# Sequence changes in a minibinder for a viral tail protein

The target is a tail protein from a viral metagenome, possibly a single domain of it: MGTTLNLQTGASNADGQVNAAAFDNSSTTIVLGRLAGGGAYTLFALFDPVNVPNGATIDSAYLSLYSVSIYTNTLLQKVAANAADDTAPPADAATVNGYARTTAKVDWDFANWSANTWYQSGDIKTVIQEIVNRGGWASGQALMILLDDDGTANNNLRAARSWDQAGNVLGPKLDITYSIPAARVWSAPIFF

The starting minibinder is: QLPPQVAHDIVQLRFARGEYLLAKGRPAGTKVPMEDVPRFNEPGERERLEAAQRRIREWFAAQ

Nothing here is measured in a lab, and all structures and effects on binding are computational predictions.

1. What does p.His8Gln do in the binder's first helix? Predicted affinity decreases sharply. His8 rests against the target's Gln17, Ala22, Asp24 and Tyr41, and hydrogen bonds to Asp24 and Tyr41. The mutant cannot be placed reliably on the target, so its contacts are unknown, but a flexible amide may be a poor stand-in for a ring that both packs and hydrogen bonds. The starting design stays.

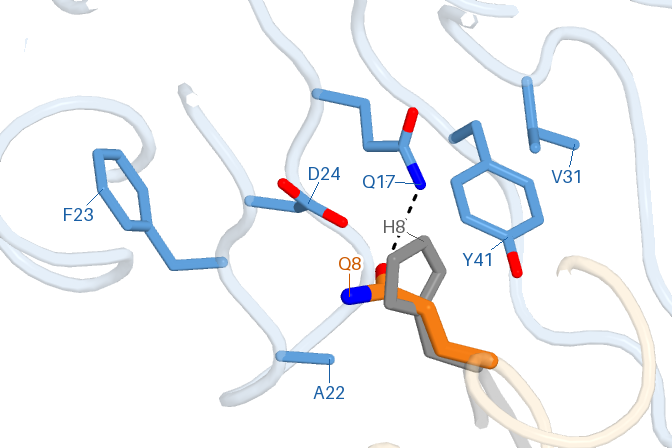
The p.His8Gln site, with the old side chain in gray, the new one in orange, and target residues including Gln17, Asp24 and Tyr41 in blue. Each close-up shows one of several predicted models, with close polar atoms joined by dashes; the text follows the consensus of the predictions, so the two can differ.

2. How does p.Glu19Thr fare, farther along that helix? It is expected to hurt binding. Glu19 forms a salt bridge with the target's Arg161, whereas the short, neutral threonine only grazes target Val68. The binder's Phe15 gains a contact with target Tyr71, apparently too little to make up for the lost charge pair, and Glu19 is retained.

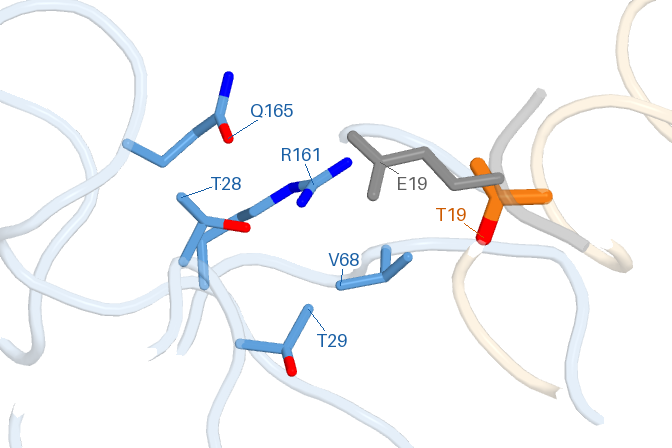
The p.Glu19Thr substitution beside target Val68 and Arg161.

3. What happens with p.Glu45Gln in the third helix? Predicted affinity increases. Glu45 simply lies against the target's Thr28, while glutamine touches both Ser27 and Thr28 and hydrogen bonds to the backbone of Ser26. An amide can donate a hydrogen bond where a carboxylate cannot, which may suit this polar target loop. This mutant becomes the best design so far.

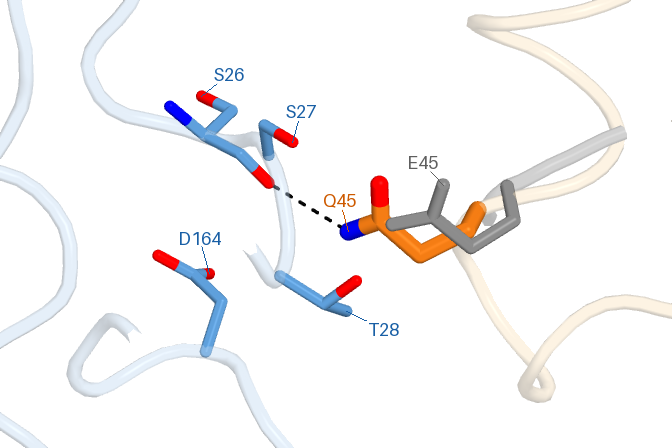
The p.Glu45Gln substitution with target Ser26, Ser27 and Thr28.

4. What comes of adding p.Glu19Leu/p.Arg48Trp? Together they are expected to hurt, and neither is kept. Leucine preserves the contact that Glu19 now makes with target Val68 but loses the salt bridge to Arg161. In the third helix, tryptophan stays against target Ser26 and Ser27, but trades arginine's salt bridge with Asp24 for a hydrogen bond and packing. The lost charge pairs probably outweigh new hydrogen bonds from the binder's Gln5 and Gln12 to the target backbone.

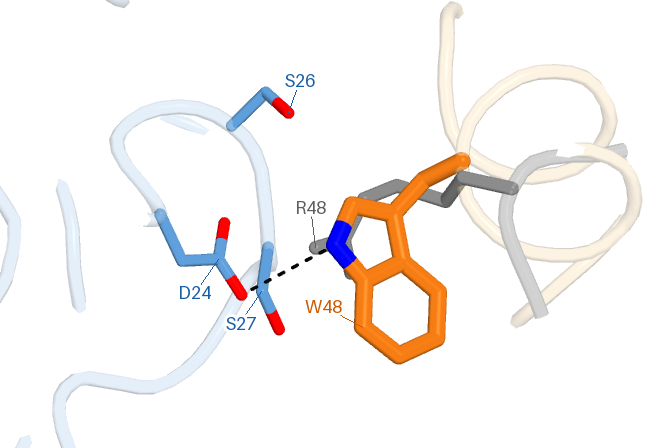
A close-up of p.Arg48Trp with target Asp24, Ser26 and Ser27.

5. How does the design respond to p.His8Ser/p.Arg48His? There is a large decrease in predicted affinity, and the pair is dropped. Serine still hydrogen bonds to target Tyr41 but no longer reaches Gln17, Ala22 or Asp24. His48 hydrogen bonds to target Asp24 and Ser27, without arginine's salt bridge. Either loss could matter, and the contacts gained by the binder's Gln5 and Gln12 do not appear to compensate.

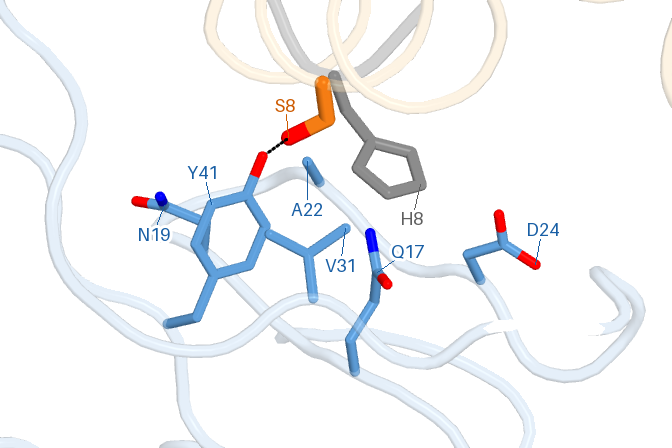
The p.His8Ser substitution among target Gln17, Ala22, Asp24 and Tyr41.

6. What about p.Glu19Tyr/p.Gln45Leu? This pair is expected to hurt badly and is set aside. Tyrosine lacks the charge that pairs Glu19 with target Arg161, and leucine lacks the amide that links Gln45 to the backbone of target Ser26. That is a plausible explanation, but the modelled complex is too uncertain to show where either new side chain goes.

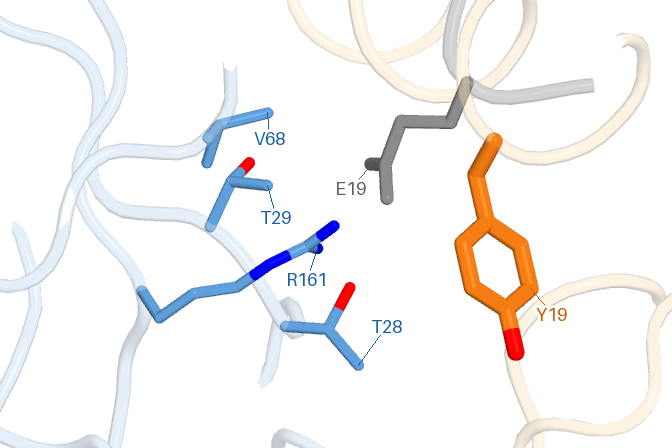
A view of p.Glu19Tyr with target Val68 and Arg161.

7. What is the effect of p.Glu19Asp/p.Arg48Lys? The pair is expected to help. Both side chains get shorter and keep their charge. Asp19 holds the salt bridge to target Arg161 while giving up Val68, and Lys48 holds the one to target Asp24 while adding a hydrogen bond to Ser26. Elsewhere, the binder's Phe15 loses contact with target Leu157. The shorter side chains may fit their partners better, though neither can be credited alone. Both join Gln45 in the best design so far.

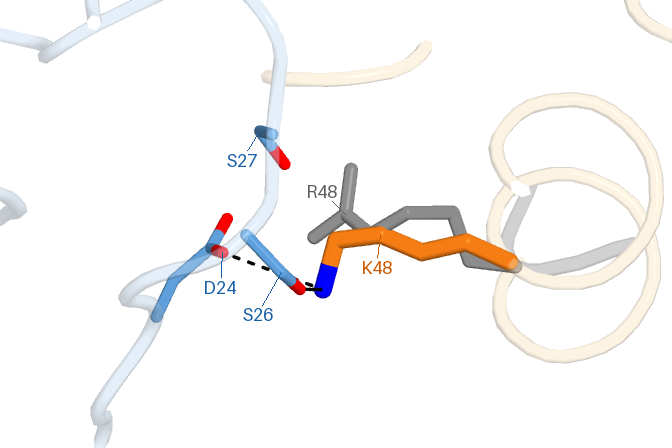
The p.Arg48Lys substitution next to target Asp24, Ser26 and Ser27.

8. Where does p.Ala7Arg/p.Gln12Met, in the first helix, lead? Predicted affinity decreases, so the pair is not carried forward. Ala7 hardly reaches target Leu35, whereas arginine lies against Leu35 and Gly38, and the binder's Val11 also picks up Leu35. However, Gln12 now hydrogen bonds to target Asp24 and Thr29, and methionine only brushes that area. Losing those polar links may cost more than the added packing returns.

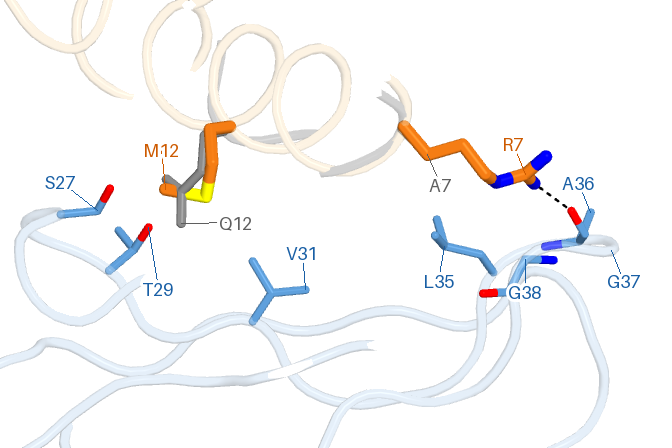
The p.Ala7Arg/p.Gln12Met pair with target Thr29, Val31, Leu35 and Gly38.

9. How does p.Gln5Phe play out near the start of the first helix? Predicted affinity decreases steeply, and Gln5 stays. Glutamine only skims target Ala22 and Phe23, and phenylalanine skims Ala22 alone. The binder's His8 also loses its contact with Ala22, hinting at a disturbance nearby, but these small changes do not explain the size of the effect.

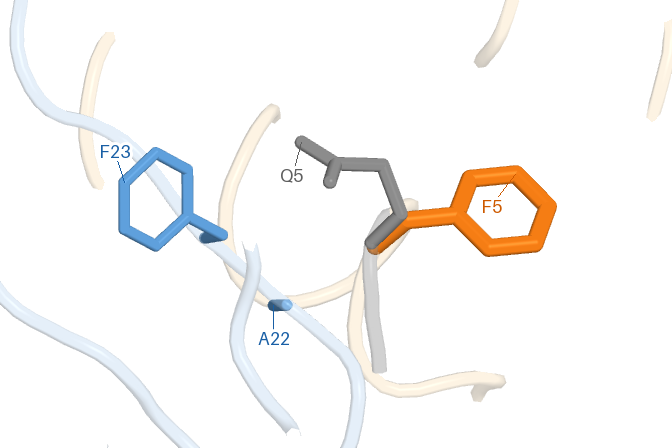
The p.Gln5Phe substitution near target Ala22 and Phe23.

10. What follows from p.Phe15Trp/p.Glu42Asp? The mutant is expected to hurt binding greatly and is discarded. In the first helix, Phe15 sits on the target's strand residues Val31 and Ala159, while tryptophan keeps only Ala159. Binder position 42 lies in a loop and makes no lasting target contact with either side chain. A poor fit of the larger ring is a reasonable guess, although an indirect effect of the loop substitution cannot be excluded.

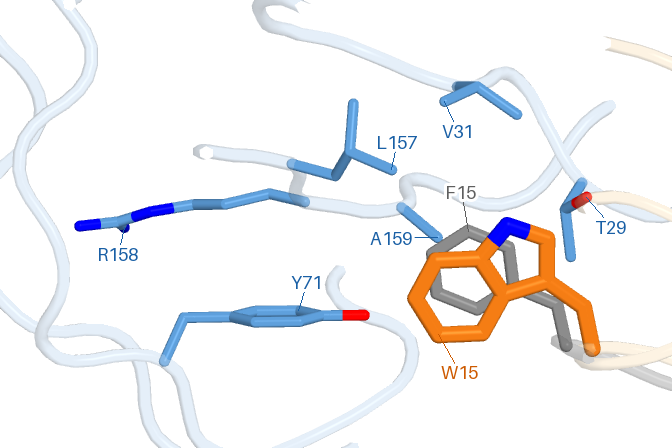
A close-up of p.Phe15Trp with target Val31, Tyr71, Leu157 and Ala159.

11. What if p.Gln45Glu restores the original residue? Predicted affinity decreases a great deal. Gln45 hydrogen bonds to the backbone of target Ser26 and touches Thr28, but glutamate finds no stable contact. The binder's Lys48 also loses its salt bridge to target Asp24 and its contact with Ser27. This suggests that Gln45, which is retained, helps seat this part of the third helix against the target.

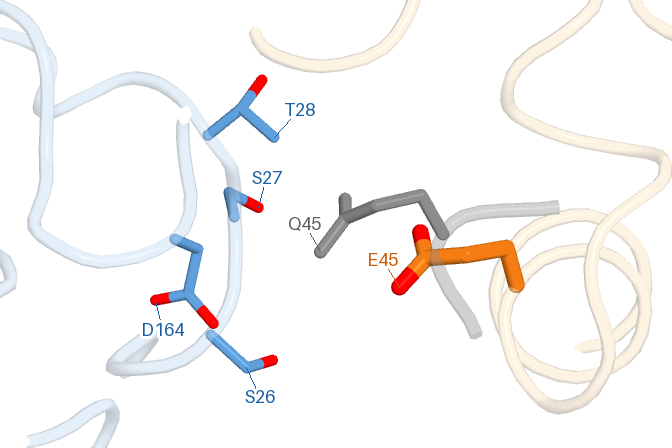
The p.Gln45Glu substitution alongside target Ser26, Ser27 and Thr28.

12. What does p.Val11Ala do in the middle of the first helix? It is expected to hurt severely. Valine's branched side chain nestles against the target's hydrophobic Val31 and Leu157, which alanine scarcely reaches. The binder's Gln12 and Phe15 pick up contacts with those residues, yet these apparently cannot replace valine's close fit. Val11 stays.

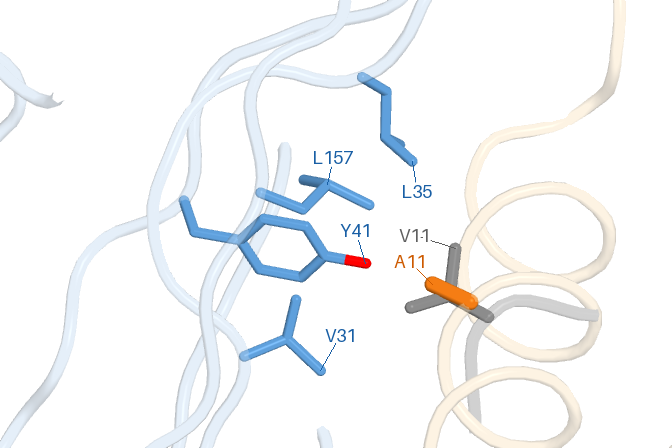
The p.Val11Ala substitution amid target Val31, Leu35, Tyr41 and Leu157.

13. How does p.Phe15Leu/p.Asp19Gln compare with the best design so far? Predicted affinity decreases, and neither substitution is adopted. Leucine keeps target Ala159 but exchanges Val31 for Thr29. Neutral Gln19 leans on target Val68 and has no salt bridge to Arg161. Either change could be responsible, and the decrease comes despite new hydrogen bonds from the binder's Gln5 and Gln12.

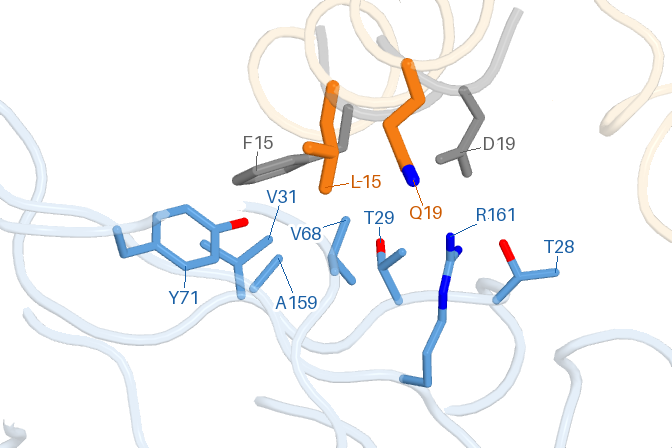
The p.Phe15Leu/p.Asp19Gln pair with target Thr29, Val31, Val68, Ala159 and Arg161.

14. What does p.Phe15Val do by itself? It is expected to hurt, so Phe15 remains. Like leucine, valine touches target Thr29 and Ala159 and loses Val31. Hydrophobic character alone seems insufficient here, and the phenyl ring probably has the reach and shape to span Val31 and Ala159.

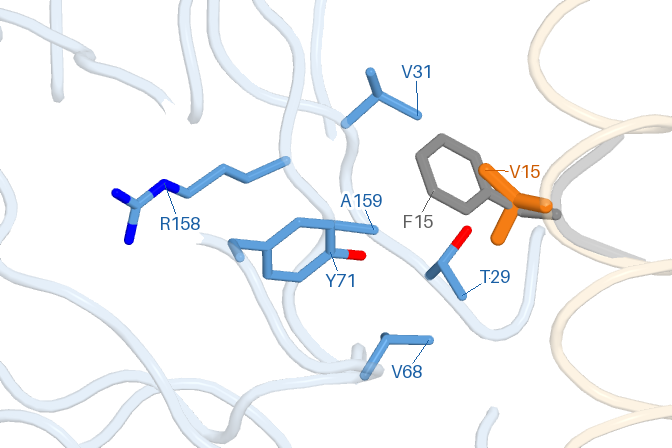
A view of p.Phe15Val with target Thr29, Val31 and Ala159.

15. What results from p.Pro4Ala/p.His8Ser in the first helix? Predicted affinity decreases markedly, and the mutant is left behind. Pro4 rests on target Ala20, which alanine only grazes. Ser8 again keeps the hydrogen bond to target Tyr41 while losing histidine's other partners, and new hydrogen bonds from the binder's Gln12 and Arg39 do not rescue it. The result fits an important role for His8, though the proline's share is unknown.

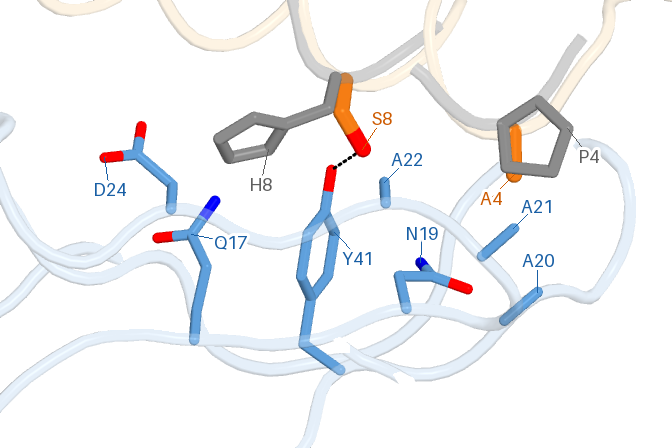
The p.Pro4Ala/p.His8Ser pair with target Gln17, Ala20, Ala22, Asp24 and Tyr41.

16. How does p.Lys48Leu fare? The substitution is expected to hurt and is not kept. Leucine still touches target Ser26, but the hydrogen bond to it disappears, along with the Ser27 contact and the salt bridge to Asp24. This polar, acidic patch appears to prefer a positively charged partner.

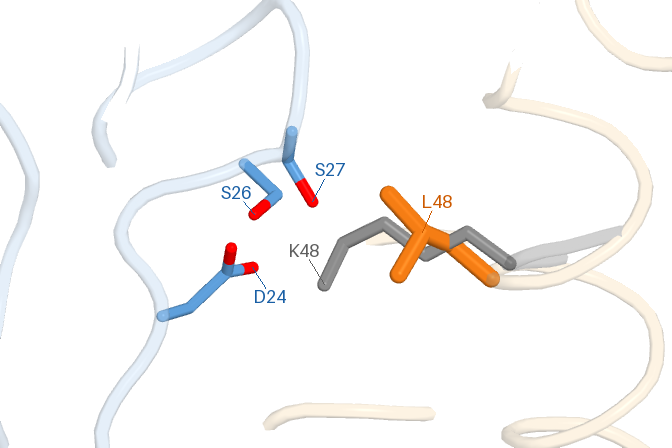
The p.Lys48Leu substitution beside target Asp24, Ser26 and Ser27.

The best design overall is mutant 7, which carries p.Glu19Asp/p.Glu45Gln/p.Arg48Lys relative to the start. Its predicted affinity is far higher than the starting design's, and its interface is modelled with confidence.

Its sequence is: QLPPQVAHDIVQLRFARGDYLLAKGRPAGTKVPMEDVPRFNEPGQREKLEAAQRRIREWFAAQ

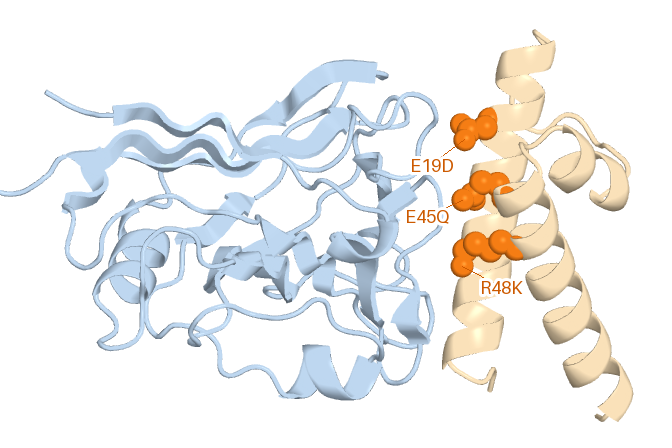
The whole final complex, with the target in pale blue, the binder in pale orange, and the side chains from p.Glu19Asp/p.Glu45Gln/p.Arg48Lys as orange spheres.

For this target, the predictions favor a first helix that combines close packing with well-placed polar groups. Binder position 8 does best as histidine, which hydrogen bonds to target Asp24 and Tyr41 while touching Gln17 and Ala22. Position 11 calls for a hydrophobic side chain with valine's reach toward target Val31 and Leu157, and position 15 for a phenyl ring across Val31 and Ala159. The binder's Pro4 and Gln12 also seem worth keeping, although each is changed only alongside another residue.

Around that core, the predictions favor complementary charges: an acid at binder position 19 for target Arg161, and a base at position 48 for target Asp24, with aspartate and lysine the best combination tried. At position 45 they prefer a neutral amide that can hydrogen bond to the backbone of target Ser26. They argue against removing either charge, placing glutamate at 45 or phenylalanine at 5, shrinking Val11, replacing His8 or Phe15, and trading hydrogen-bonding side chains for hydrophobic ones along the target's polar stretch from Asp24 to Thr29.